# A nanobody against the helix and strand of a Gene 25-like lysozyme

The surface covered by this nanobody consisted of a helix and a neighboring beta strand on the Gene 25-like lysozyme from Oscillospiraceae. The helix offered small hydrophobic side chains bordered by charged ones, while the strand offered backbone groups available for hydrogen bonding.

Target sequence: MTLGEAKIQLASSTMEDAEDICECLKVLYSARAGEQGLDRDFGISLDAVDKPTSVAKALLAAEIVRKTKKYEPRVEVVRIEWDTSKVGQGVLIPKVVLRSV

Starting nanobody: EVQLVESGGGLVQPGGSLRLSCAASGFTFSKYTMSWVRQAPGKGLEWIGEIDTDGNTYYNPSLKSLVTISRDNSKNTLYLQMNSLRAEDTATYYCTATTPDDDYGRPSMTYWGQGTTVTVSS

Backbone model:
């Protein structure tokens, strides 16, 4: 399983920094940890290619939550909703639902 | 509102045993696949295993002889029994809850806990 492009939903329409937060999260969720020269922990470090879907969901959720808490503390993850329409192609697409802290 | 709260972590000597708990609320516990994931300091996440809604367990082959996962649906609690603990088992342990892949017209959803820390040291 590989991670598809994450969708981001902020649960607050009144956040002054909402656009900036969304851009930060897009970069965070699309980056692969270990590829950043200045911060090797930045990004998502999970390789789920050899994992069943249930295992991949558990691992990716934990990684997304932990990295969001570390790199974008202005928000917290409420839940992750999975789009499994491309699972037959080995792609798992998260919709990360967040709220302001 | 959904909560998963891990407990039972702490300091344990090598060769010891420990049982972790994950107390769940805010959802129908019996309808969720429950899993354990851990992260050792400076390392990536490692899947430990899961227990499905029928009570079937599945384990990471590298950990299968060391751990046992169980659930008590009457107490909304997930358990992880660990035996013969070693220094490399030092980690933060997280529980997760996921609806089954073919759930009833709703997207599959995943929730998680904040983790409990186990330290194996003499």

All structures and binding effects described here were computed, and none were measured. Residues are numbered sequentially along each chain, without an antibody numbering scheme.

In the starting model, the nanobody's framework residues Val37, Leu45 and Trp47 rested on the target helix. Its third complementarity-determining region (CDR3) ran along the strand, pairing backbone to backbone with target Ile80 and Trp82. Each variant was made from, and compared with, the best design up to that point, called the parent sequence.

## CDR3 and the target strand

After T96N, the nanobody was predicted to bind about as before, and the parent sequence was retained. This threonine at the base of CDR3 only grazed target Ala58. Asparagine brushed target Ala62 as well, but neither side chain engaged the helix firmly.

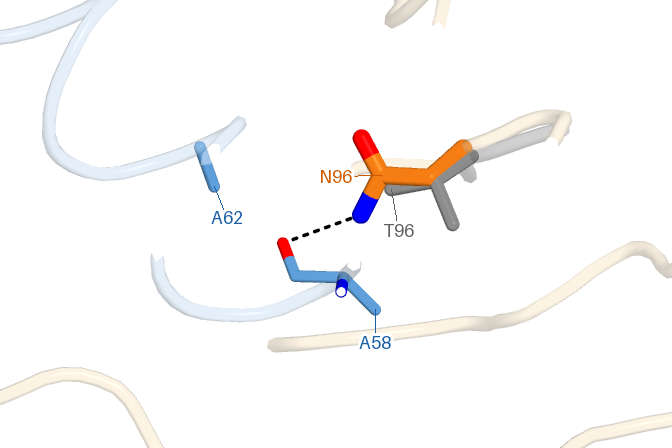
T96N near target Ala58 and Ala62, with the old side chain in gray, the new one in orange and target residues in blue. In every panel, a dashed line is a polar contact in that particular model; the text counts only contacts that most of the models share.

Our calculations indicated that S108Y disfavored complex formation, so it was dropped. Binder Ser108 had hydrogen-bonded to target Lys57 while pairing with the backbone of target Trp82. Tyrosine kept the pairing and reached target Thr84 but lost the lysine bond, perhaps because its hydroxyl sat much farther from the backbone.

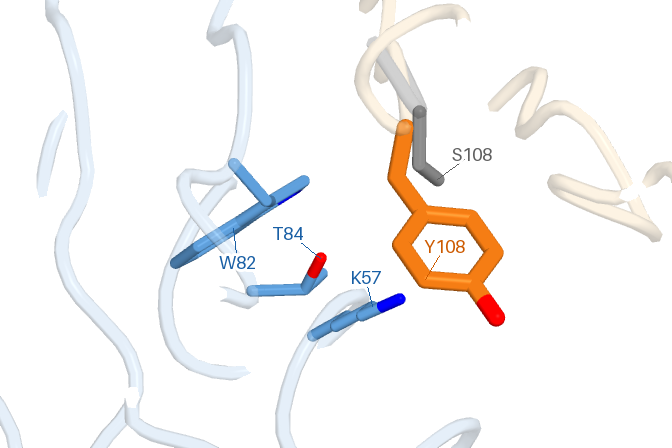
S108Y with target Lys57, Trp82 and Thr84.

Checked in silico, T99S looked like an upgrade, and it entered the parent sequence. The mutation removed a methyl group from CDR3. Neither residue made lasting contact with the target, so the contacts did not explain the gain.

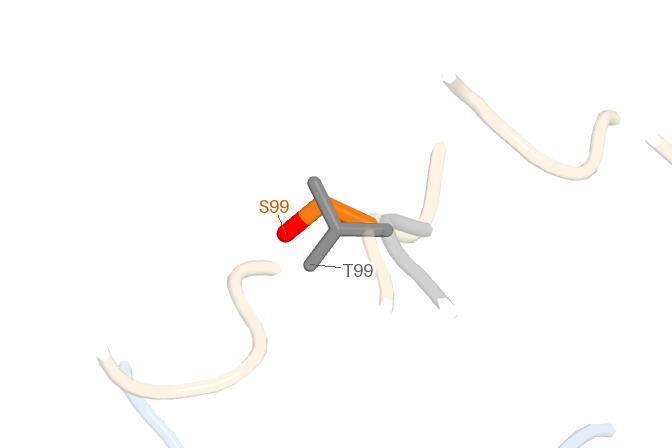
T99S, with no target residue close enough to draw.

The complex bearing T110F was predicted to be far looser than that of the parent sequence, which was kept. Binder Thr110 had packed against target Ala61 and Trp82 and hydrogen-bonded to the tryptophan. Phenylalanine preserved the backbone pairing with target Ile80 and touched Ala58 and Ala61 on the helix, but had no hydroxyl for the tryptophan bond. Binder Ser108 also lost its packing against that tryptophan.

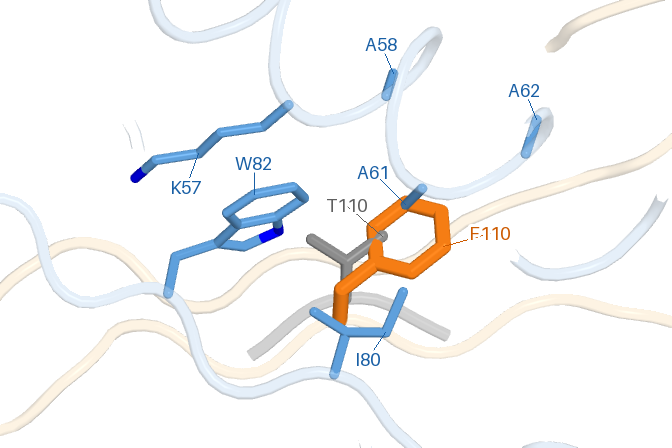
T110F among target Ala58, Ala61, Ile80 and Trp82.

With P107I, M109Y and T110M in place, the nanobody was expected to bind worse, and none was carried forward. Binder Ile107 gave up proline's contact with target Glu81, while Tyr109 retained methionine's contact there but lost target Arg79. Binder Met110 leaned onto the helix and forfeited the hydrogen bond to target Trp82. New bonds elsewhere in CDR3, to target Lys57 and Thr84, apparently did not compensate, though no single mutation could be blamed.

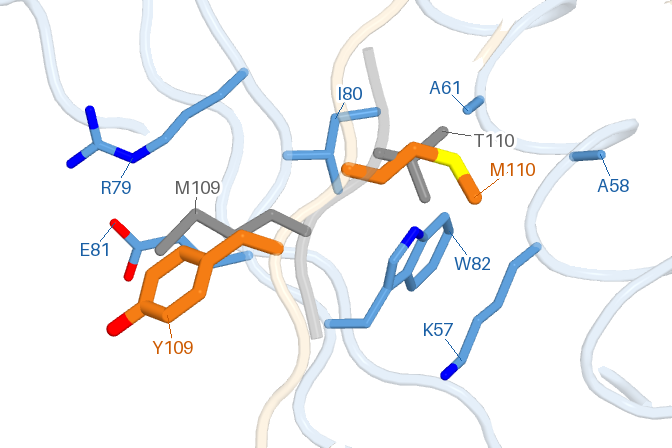
T110M and M109Y with target Lys57, Ala61, Arg79, Glu81 and Trp82.

For predicted binding, T110V was strongly detrimental and was discarded. Valine has nearly the shape of threonine, with a methyl replacing the hydroxyl. It kept the packing against target Ala61 and Trp82 and the backbone pairing with target Ile80, yet lost the tryptophan hydrogen bond. Neighboring contacts shifted too, but such a close match in shape pointed to the hydroxyl as the important feature.

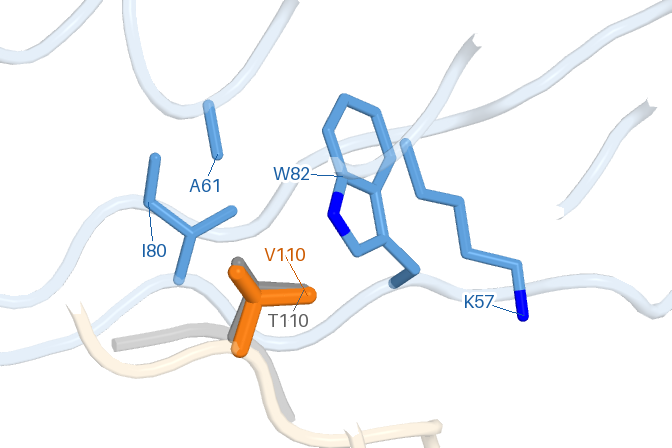
T110V with target Lys57, Ala61, Ile80 and Trp82.

## CDR1 and CDR2

After K31R and Y32F in CDR1 and Y58D in CDR2, the nanobody was predicted to bind tighter, and all three joined the parent sequence. None of these positions touched the target consistently, before or after. Binder Trp112 shifted from target Val77, Val78 and Arg79 toward Ala62 on the helix. An indirect effect was possible, but the contacts neither explained the gain nor singled out a mutation.

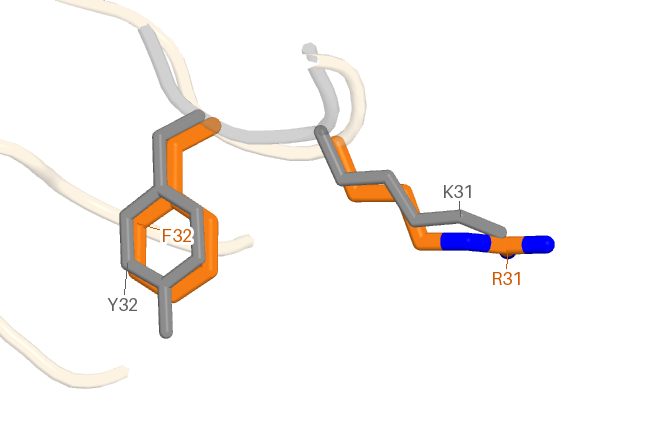
K31R and Y32F, with no target residue near enough to show.

## Charged and polar residues around the site

Our calculations indicated that M109D worked against complex formation, and methionine stayed. Binder Met109 had lain against Arg79 and Glu81 on the target strand. Aspartate surrendered that packing and put a negative charge near the glutamate, where repulsion probably added to the cost.

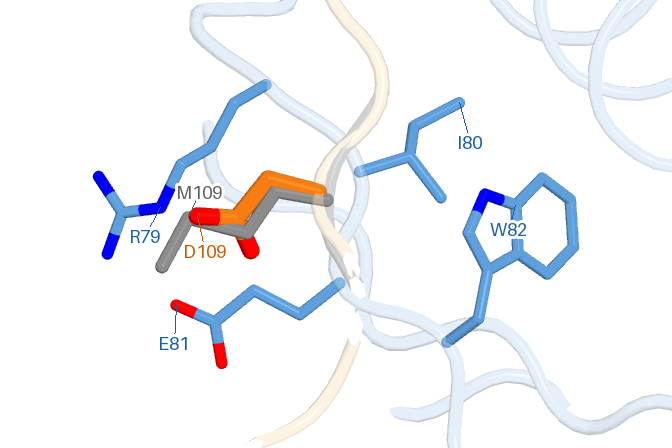
M109D beside target Arg79, Ile80, Glu81 and Trp82.

In silico, S108V looked like a large downgrade and was not kept. Valine touched target Lys57 and Trp82 and maintained the backbone pairing, but its side chain could not hydrogen-bond to the lysine. A salt bridge from binder Asp101 to that lysine appeared without rescuing the variant, suggesting that a small polar group at position 108 was hard to replace.

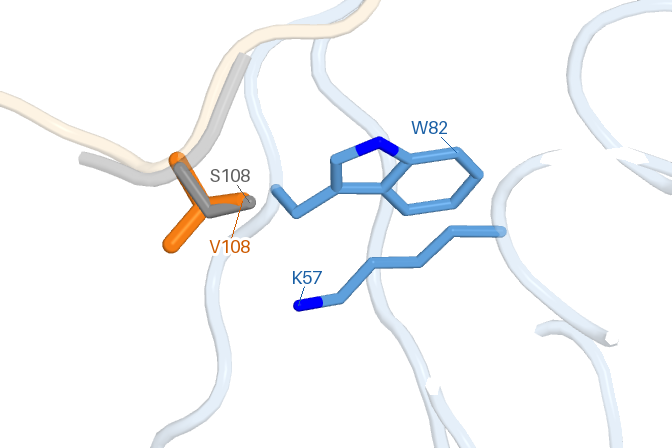
S108V with target Lys57 and Trp82.

The modelled complex bearing E50Y was looser than that of the parent sequence, so glutamate remained. In CDR2, Glu50 had accepted a hydrogen bond from Ser54 on the target helix. Tyrosine instead rested against target Val55, apparently a poor exchange, and binder Trp112 shifted back toward the strand.

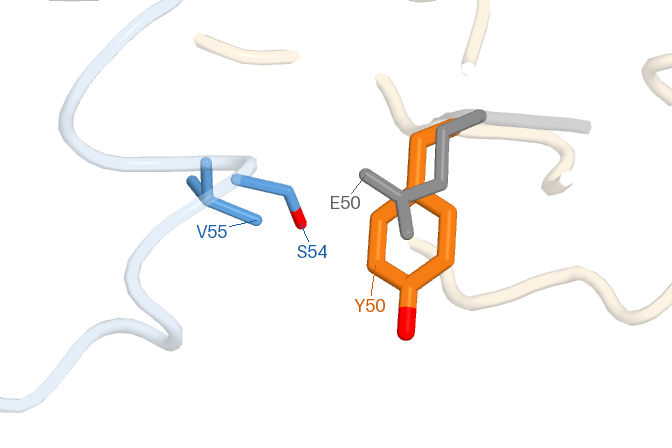
E50Y with target Ser54 and Val55.

With M109T in place, the nanobody was expected to bind better, and this variant became the parent sequence. Threonine kept the contact with target Arg79 and let go of target Glu81, so added packing was not evident. Threonine's branched side chain favors extended backbones, and it may have steadied the strand pairing without bringing aspartate's charge.

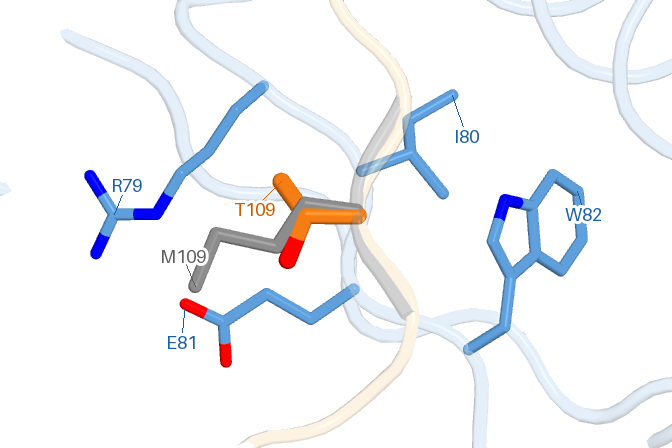
M109T beside target Arg79, Ile80, Glu81 and Trp82.

## CDR3 around the target's tryptophan

As far as computed binding went, T110I was highly detrimental, and threonine was retained. Isoleucine packed broadly against target Ala58, Ala61, Ile80 and Trp82. Like the other replacements here, however, it lost the hydrogen bond to the tryptophan, and binder Ser108 stopped packing against that residue. Extra hydrophobic contact seemed no substitute.

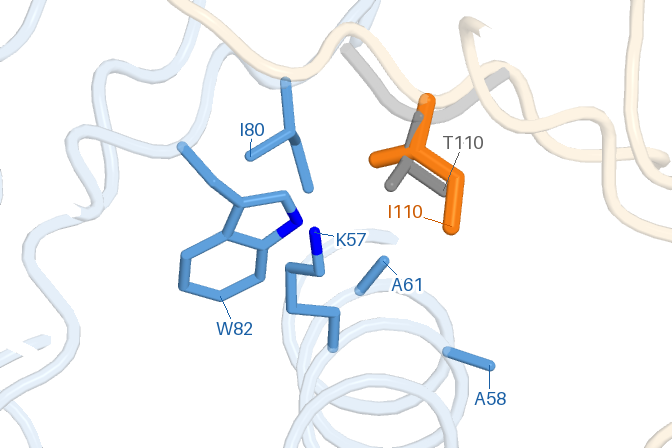
T110I among target Ala58, Ala61, Ile80 and Trp82.

After T98I, P107H and Y111W, the nanobody was predicted to bind much more loosely, and the set was dropped. Binder Ile98 pressed against target Lys57, His107 traded target Glu81 for Asp83, and Trp111 stayed on target Arg79 as tyrosine had. Binder Asp101 switched from target Thr84 to Lys57, while Ser108 lost its packing on target Trp82. The loop may have settled less favorably, but the individual effects could not be separated.

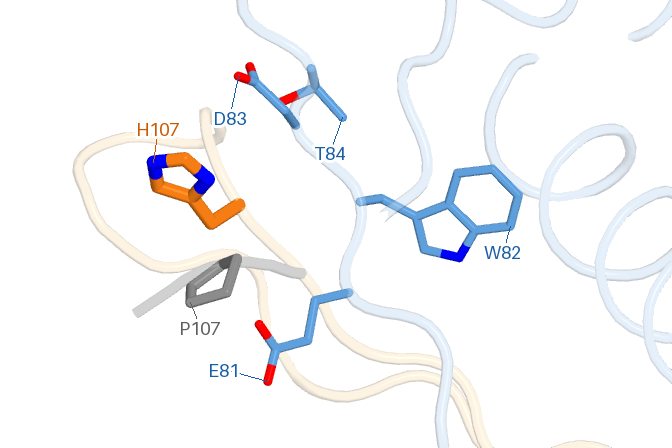
P107H with target Glu81, Trp82, Asp83 and Thr84.

Our calculations indicated that S108E disfavored binding, leaving the parent sequence unchanged. Glutamate turned serine's hydrogen bond with target Lys57 into a salt bridge and kept the backbone pairing, but no longer packed on target Trp82. Together with tyrosine and valine, it suggested that this position needed small size as well as polarity.

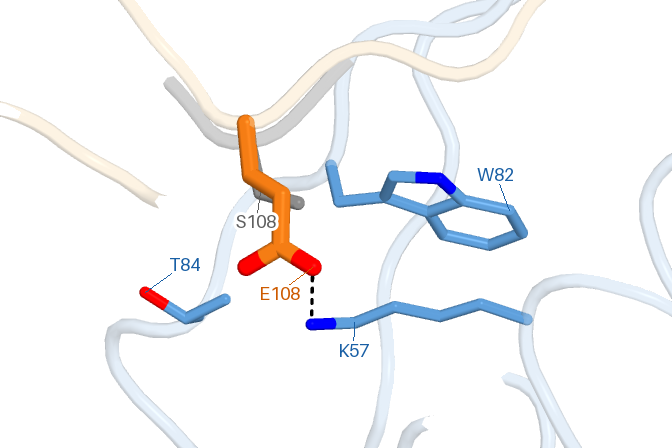
S108E with target Lys57, Trp82 and Thr84.

## CDR2 on the helix, CDR3 on the strand

Checked in silico on the parent sequence now carrying Thr109, E50Y again looked like a downgrade and was set aside. Once more, a hydrogen bond to target Ser54 gave way to packing on target Val55. The accompanying shifts differed, with binder Asp101 moving from target Thr84 to Lys57, which made the repeated local exchange the likelier cause.

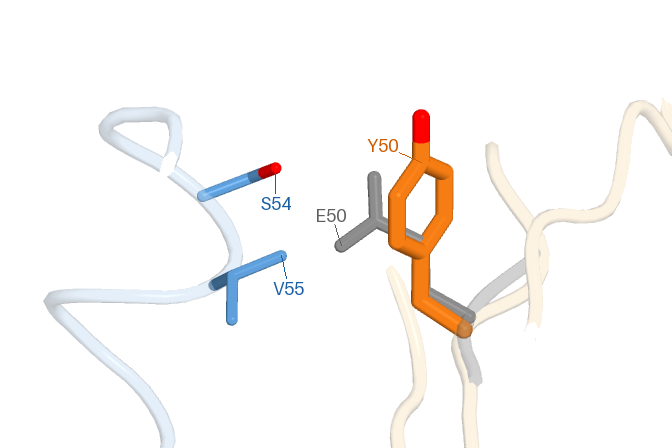
E50Y beside target Ser54 and Val55.

The complex bearing E50V, S108V and T109E was predicted to be far looser, and the parent sequence stood. Binder Val50 lost contact with target Ser54, and Val108 lost the hydrogen bond to target Lys57. Binder Glu109 gained a salt bridge to target Arg79 but sat near the like-charged Glu81. S108V had been very costly alone, although its share here was unknown.

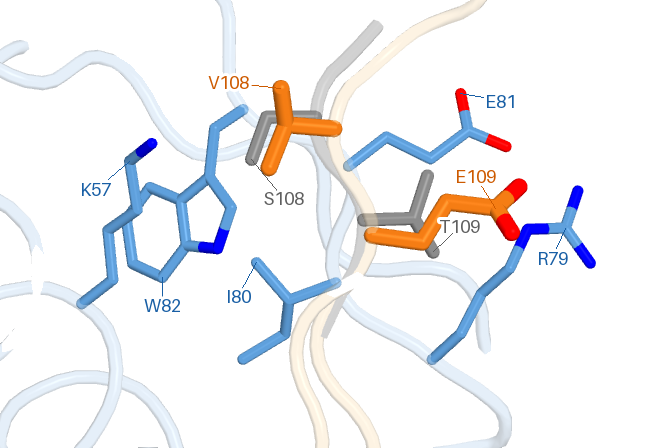
S108V and T109E with target Lys57, Arg79, Glu81 and Trp82.

## The whole interface

The best design carried K31R, Y32F, Y58D, T99S and M109T. It was predicted to bind far better than the starting nanobody, and its interface was modelled with confidence.

Final sequence: EVQLVESGGGLVQPGGSLRLSCAASGFTFSRFTMSWVRQAPGKGLEWIGEIDTDGNTDYNPSLKSLVTISRDNSKNTLYLQMNSLRAEDTATYYCTATSPDDDYGRPSTTYWGQGTTVTVSS

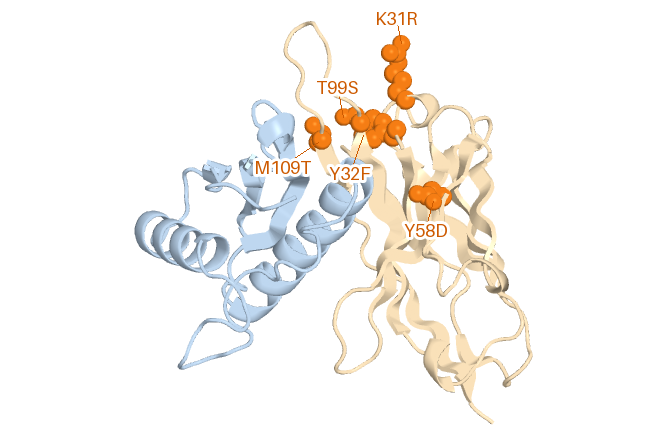
The final complex, with the target in pale blue, the binder in pale orange and side chains that differ from the start as orange spheres.

The predictions favored a binder that paired its CDR3 backbone with target Ile80 and Trp82 while covering the helix with hydrophobic framework residues. Binder Leu45, Trp47 and Trp112 supplied that cover, though they were never varied. Along the strand, the preference was for small hydroxyl-bearing side chains: Ser108 bonding to target Lys57, an uncharged Thr109 against target Arg79, and above all Thr110 bonding to target Trp82. On the helix, binder Glu50 was favored as a hydrogen-bond partner for target Ser54.

The calculations argued against trading those hydrogen bonds for hydrophobic packing, enlarging binder position 108, or placing an acid at position 109 beside target Glu81. They also favored some mutations outside the contact surface, for reasons the contacts did not reveal.